# Antibody Fv variants against the molybdopterin synthase sulfur carrier subunit

A loop glutamine, within reach of both antibody chains, marks this site on the molybdopterin synthase sulfur carrier subunit. The site also takes in strands bearing hydrophobic side chains and glutamates, and a tail ending in two glycines. All structures and outcomes here are computed, so they are plausible but unconfirmed by measurement.

Target sequence: MAVEILYFAWVRQKVGKGAERIALPPGATDIAGLMAHLAAQSPGHAEAFAHGKQIRAAVNQEFVAPGHPVKDGDEVAFFPPVTGG

Starting Fv: VH: QITLKESGPTLVKPTQTLTLTCSFSGFSLSTIGMGVGWIRQPPGKALEWLALINAKDKKYHTTSLKTRLTISKDTSKNQVVLTMTNMDPVDTATYYCARHVITGSIVGAIFDIWGQGTTVTVSS VL: ELVLTQPPSVSAAPGQKVTISCSGSSSNTRSYAISWYQQLPGTAPKLLIYDNNERPSGIPDRFSGSKSGTSATLGITGLQTGDEADYYCGTGDYLTGESVFGGGTELTVL

Computed backbone of the complex, before any changes:
């Protein structure tokens, strides 16, 4: 099971890359679980996802909540809130 | 080296369907974050974005022309196809395809490499 | 609906600096990343600036971009006659897949 990840803005900067493809472990079945898995990948990931309450997610370009399921072949985007300057 | 080239008829009659092909090389539409867009420019006028298809086969069309536009890809041939129905003389323009890449912001767009364009005249 | 507004034309003498503005029609343009494109006469557009202020490889540093609030600015210093072109700003939205261009600005070098 694999997902394609896109990072935007300060999330992208902390992670150190704009995109990656990852194999999803059996226990990471939703966005919250995916974020916990990603936080363990590197110091940059850990720093980005330490602010997880400040990160929004989209699955296949649709805005979702942390409990939203993740499945094989999904494109998942992580970004800060886009409201206000 | 990344290149894109538009091909198709240069003259169509009103009410006919226009089909344009974008043939590209140097990148793949299987790569995450890649896309191909279509932009047109009537003579002496501004650029107008028409449609986009990305590596995940997501398709987007400008709202005003959504019912007239179809976009598709053949990743194995490195081609993207735009179809526009019910052509009218006001649709006379140069049509460009361009590579779309993801910006550093969720609200942005980058068309970093453009084809040379193909001029389509709609004549009654 | 997002509309990007540019002045229809600007002019300056060789060697001078010129700026071209790009203003958004809605408050959420404050968050938008602006790209700039140069279109020389009879040619396809070429990317000059992306993400408000980043230059692709091969674009000289006399082209610069900035953004403050809902307004973005392209700056061109050391103006050359070869800079005569139409200049477009552009943006988009990943979630909607929409892209939009400004109306374009014709730069004349006098």

Numbering is sequential along each chain, and binder residues are labelled heavy or light. At the start, heavy Asn54, heavy Tyr60 and the backbone of light Tyr94 hydrogen-bond to that glutamine, target Gln61, while CDR-H3 lies across target Leu6, Phe8 and Phe79. Each round modifies the incumbent, the best design so far, and is judged against it.

Round 1. Heavy Lys58 to Arg, in CDR-H2, gives a predicted gain. The lysine only grazes target Asn60 and Gln61, whereas the arginine rests against both and hydrogen-bonds to the Asn60 backbone. Its longer reach and broad guanidinium group probably suit this polar loop. The swap joins the incumbent.

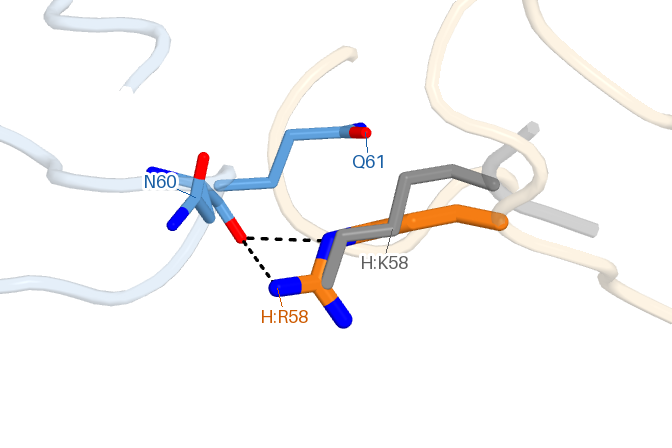
Heavy Lys58 to Arg, with the old side chain in gray, the new one in orange, and target Asn60 and Gln61 in blue. Each close-up shows one of several predicted models, with close polar atoms joined by dashes; the description keeps to bonds found in a majority of the models.

Round 2. Light Leu95 to Asp, in CDR-L3, is predicted to destabilize the complex severely. The leucine lies against target Gln61 and Phe63, and the variant cannot be placed reliably on the target. A short, charged side chain is probably a poor substitute for a hydrophobic one beside the phenyl ring. Leucine stays.

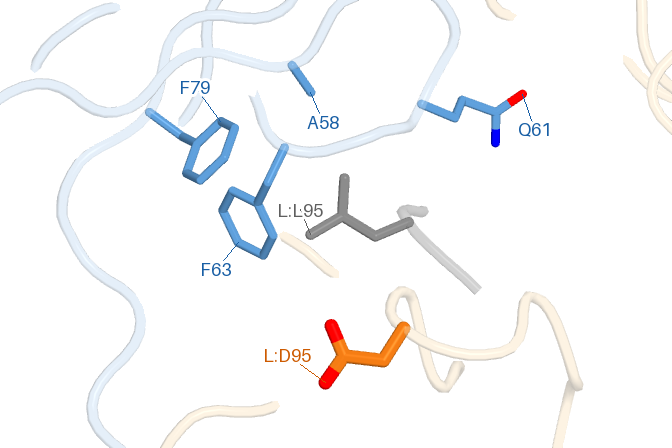
Light Leu95 to Asp, overlaid on the incumbent's pose, with target Ala58, Gln61, Phe63 and Phe79.

Round 3. Heavy Ile32 to Met and heavy Lys56 to Asn together bring a large predicted loss. In CDR-H1, the isoleucine touches target Glu4, Leu6 and Glu75; methionine keeps the first two and trades Glu75 for Ile5 and Ala19. In CDR-H2, the lysine lies along target Glu75 and hydrogen-bonds to the backbone of target Gly73, while asparagine bonds only to Glu75. Removing a positive charge from this acidic patch may be costly, but the two effects cannot be separated. Neither swap is kept.

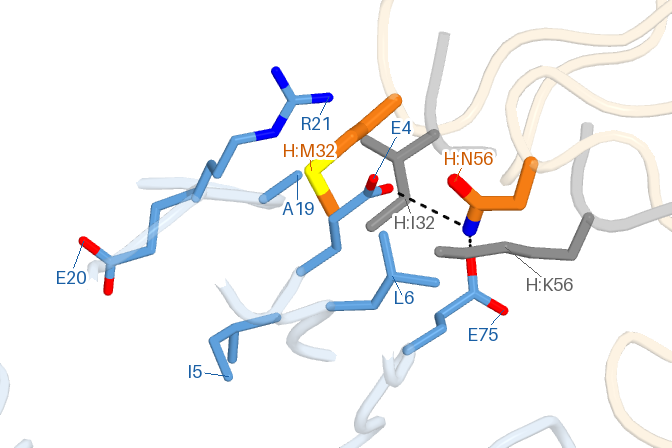
Heavy Ile32 to Met and heavy Lys56 to Asn, with target residues including Glu4, Leu6, Ala19 and Glu75.

Round 4. With light Tyr94 to Phe, in CDR-L3, predicted binding is greatly reduced. The tyrosine nestles among target Leu6, Phe8, Gln61 and Ala77, hydrogen-bonding to Gln61 through its backbone and to target Glu75 through its hydroxyl. The variant has no dependable binding geometry. Since phenylalanine lacks only the hydroxyl, the bond to Glu75 appears important for seating the ring. The incumbent stands.

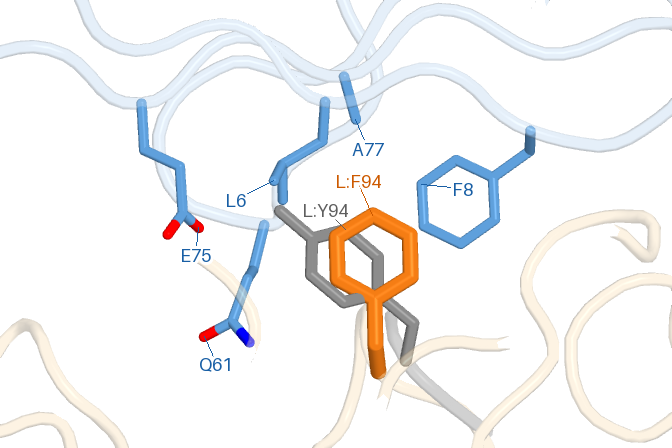
Light Tyr94 to Phe among target Leu6, Phe8, Gln61, Glu75 and Ala77.

Round 5. A variant combining light Asn28 to Leu with light Tyr94 to Asn is expected to be a much weaker binder. Light Asn28, in CDR-L1, merely brushes target Gly84, and the variant's contacts are too uncertain to describe. Asparagine at light 94 is polar but probably too short to cover target Leu6 and Phe8 or reach Glu75. That fits round 4, although the leucine may also contribute. Both swaps are dropped.

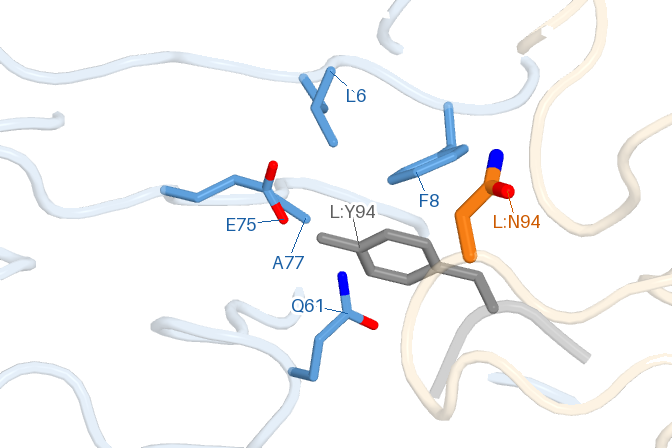
Light Tyr94 to Asn, with target Leu6, Phe8, Gln61, Glu75 and Ala77.

Round 6. Heavy Val107 to Arg, in CDR-H3, is predicted to stabilize the complex. Valine makes no consistent contact, but arginine reaches target Val82 at the base of the tail. The longer side chain seems to add enough packing to outweigh a hydrogen bond lost between light Ser31 and the backbone of target Thr83. The arginine is carried forward.

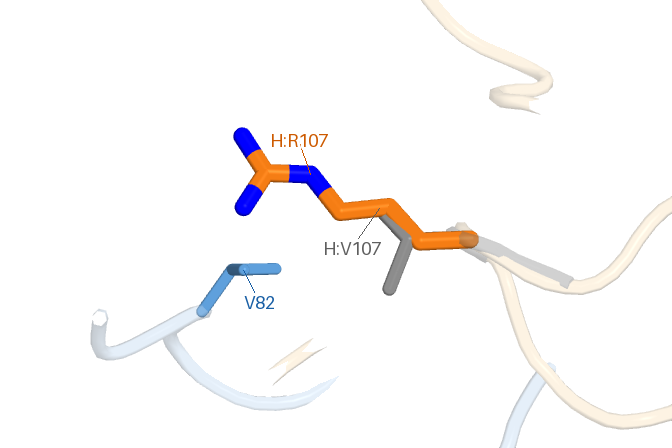
Heavy Val107 to Arg beside target Val82.

Round 7. Light Ser27 to His, in CDR-L1, leaves predicted binding essentially unchanged. Serine skims target Gly84 and Gly85, and histidine skims only Gly84. These terminal glycines probably offer a larger side chain little to grip. The incumbent keeps serine.

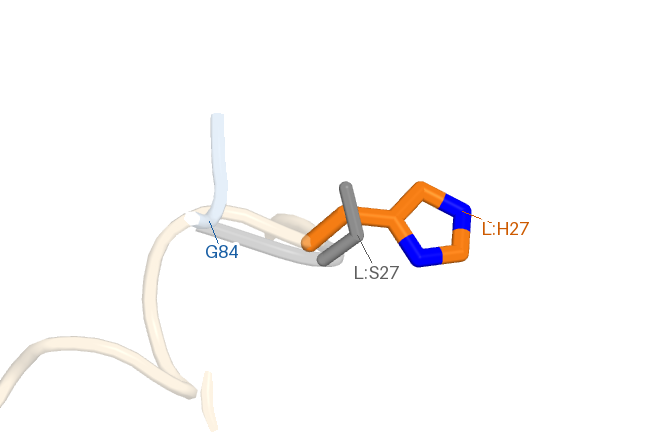
Light Ser27 to His near target Gly84.

Round 8. Light Arg30 to Tyr, also in CDR-L1, yields no clear predicted gain or loss. Arginine lies against target Gly84 and Gly85; tyrosine shifts to Thr83 and Gly84 and hydrogen-bonds to the Gly84 backbone. One way of holding the tail appears about as good as the other, and the swap is not adopted.

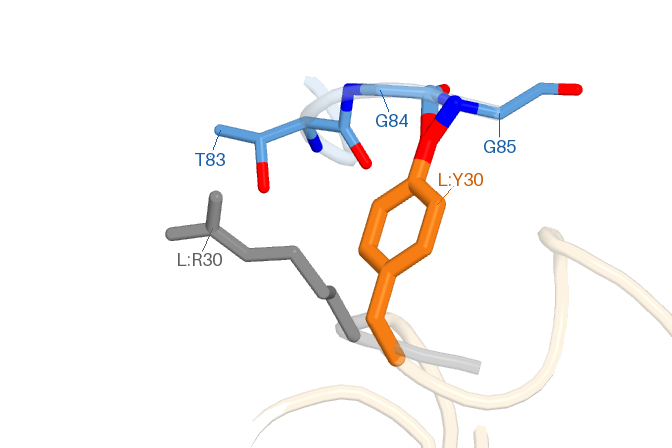
Light Arg30 to Tyr alongside target Thr83, Gly84 and Gly85.

Round 9. Light Tyr94 to Pro produces a large predicted loss. No trustworthy placement emerges for the variant. Proline has neither the aromatic ring that covers target Leu6, Phe8 and Ala77 nor the hydroxyl that meets Glu75. It also constrains the backbone, which may disturb the main-chain bond to target Gln61. Tyrosine remains.

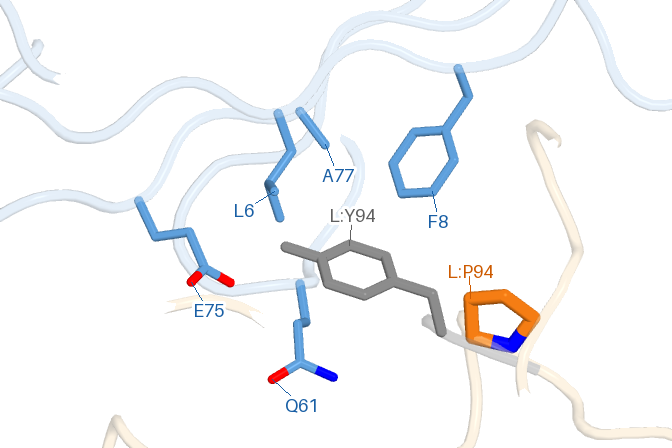
Light Tyr94 to Pro, overlaid on the incumbent's pose, with target Leu6, Phe8, Gln61, Glu75 and Ala77.

Round 10. After heavy Gly104 to Asp, in CDR-H3, predicted binding is about the same. The main-chain hydrogen bond with target Ala9 persists, and the aspartate adds packing and a salt bridge with target Arg12. Meanwhile, light Leu95 loses touch with target Gln61. That loss, or the cost of stripping water from the charges, may cancel the benefit. The swap is set aside.

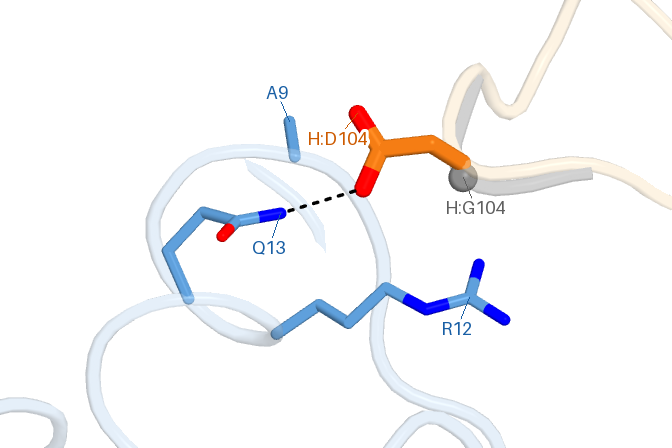
Heavy Gly104 to Asp with target Ala9, Arg12 and Gln13.

Round 11. Heavy Arg58 to Asn, paired with light Tyr94 to Ser, is predicted to destabilize the complex greatly. In the incumbent, this arginine now hydrogen-bonds to target Gln61, and the tyrosine spans the hydrophobic patch to target Glu75. Where the variant sits is uncertain. Both replacements are shorter and may fail to reach those partners, and earlier rounds suggest that either could hurt. Neither is retained.

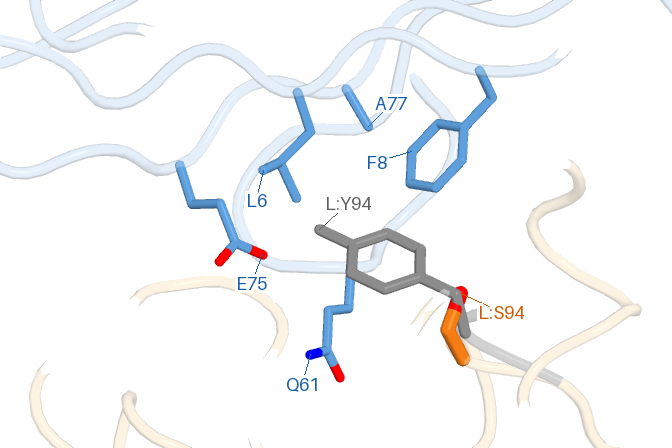
Light Tyr94 to Ser facing target Leu6, Phe8, Gln61, Glu75 and Ala77.

Round 12. With heavy Ile102 to Leu and heavy Gly104 to Ser, both in CDR-H3, predicted binding is improved. Leucine covers target Leu6 and Phe8 as isoleucine does, and serine preserves the main-chain bond with target Ala9. Elsewhere, heavy Ile32 picks up target Glu20. The unchanged local contacts do not explain the result. A better hydrophobic fit or a less flexible loop is possible, but neither swap is tested alone. Both enter the incumbent.

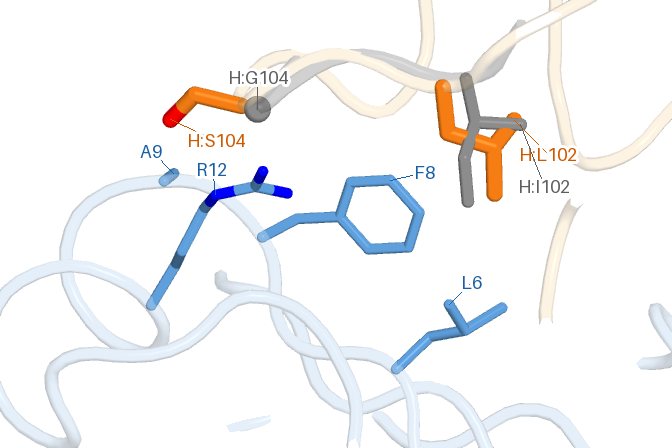
Heavy Ile102 to Leu and heavy Gly104 to Ser, with target Leu6, Phe8, Ala9 and Arg12.

Round 13. Heavy Ser105 to Trp, in CDR-H3, is expected to make a weaker binder. Both side chains make only glancing contact with target Phe8, and in the variant light Leu95 no longer rests on target Gln61. The bulky indole gains no packing and may shift the interface indirectly. Serine is kept.

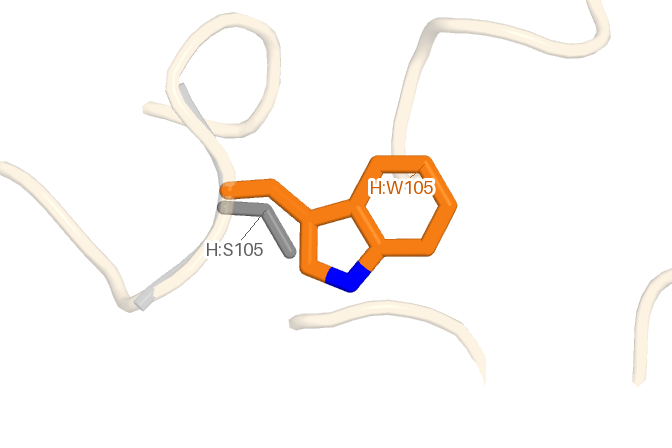
Heavy Ser105 to Trp, with no target residue near enough to draw.

Round 14. Light Ser27 to Asp plus light Leu95 to Ala sharply reduces predicted binding. The aspartate gives up serine's faint contact with target Gly84. Alanine still meets target Phe63 but no longer reaches Gln61, and heavy Ile32 loses target Ala19 and Glu20. Given rounds 2 and 7, trimming the leucine is the likelier cause, though this pair does not isolate it. The incumbent holds.

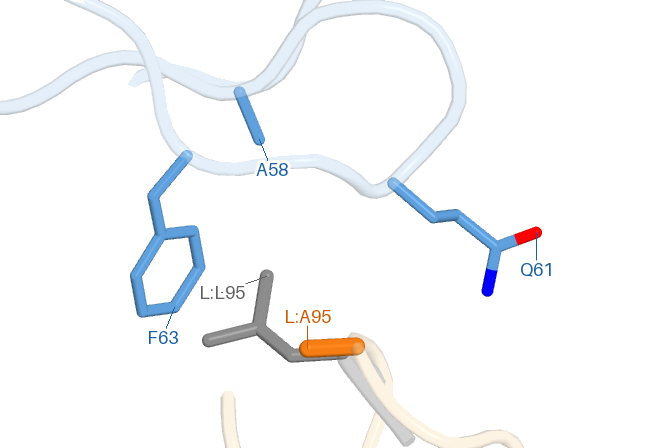
Light Leu95 to Ala beside target Ala58, Gln61 and Phe63.

Round 15. Light Ser31 to Glu, in CDR-L1, is roughly neutral for predicted binding. Serine sits at the fringe of target Val82, Thr83 and Gly84. Glutamate presses against Val82 and Thr83 and hydrogen-bonds to both the backbone and side chain of Thr83, while heavy Arg107 also gains a bond to that backbone. Ordering a flexible tail may cost as much as these bonds return. The swap is not taken up.

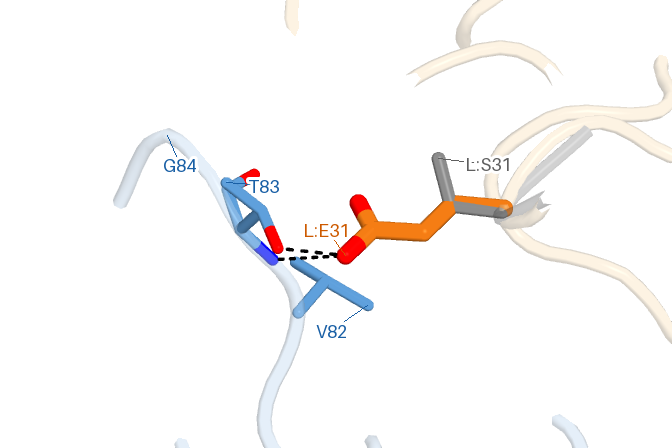
Light Ser31 to Glu next to target Val82, Thr83 and Gly84.

The best design overall is the incumbent from round 12, which carries heavy Lys58 to Arg, Ile102 to Leu, Gly104 to Ser and Val107 to Arg. It is expected to be a much stronger binder than the start, and its interface is modelled with confidence.

Final Fv: VH: QITLKESGPTLVKPTQTLTLTCSFSGFSLSTIGMGVGWIRQPPGKALEWLALINAKDRKYHTTSLKTRLTISKDTSKNQVVLTMTNMDPVDTATYYCARHVLTSSIRGAIFDIWGQGTTVTVSS VL: ELVLTQPPSVSAAPGQKVTISCSGSSSNTRSYAISWYQQLPGTAPKLLIYDNNERPSGIPDRFSGSKSGTSATLGITGLQTGDEADYYCGTGDYLTGESVFGGGTELTVL

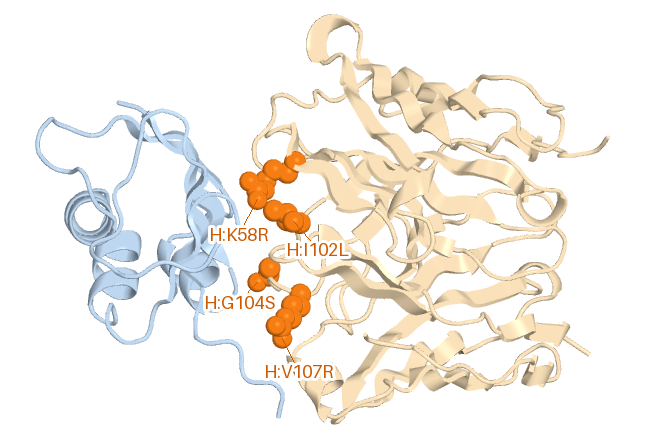
The whole final complex, with the target in pale blue, the binder in pale orange and side chains that differ from the start as orange spheres.

Against this target, the predictions most clearly favor tyrosine at light 94, with its ring on target Leu6, Phe8 and Ala77 and its hydroxyl on Glu75, beside a leucine at light 95 that spans target Gln61 and Phe63. They favor the reach of arginine at heavy 58, by target Asn60, and at heavy 107, by target Val82. Leucine at heavy 102 and serine at heavy 104 are supported as a pair, as are isoleucine at heavy 32 on the strands and lysine at heavy 56 between target Glu4 and Glu75. Heavy Asn54 and Tyr60 bond to target Gln61, and heavy Ile106 covers target Phe8 and Phe79, though no round tests them.

The predictions argue against replacing light Tyr94, even with phenylalanine, against aspartate or probably any small residue at light 95, and against tryptophan at heavy 105. Extra hydrogen bonds from CDR-L1 to the tail, or a salt bridge from heavy 104 to target Arg12, are tolerated but bring no clear predicted gain.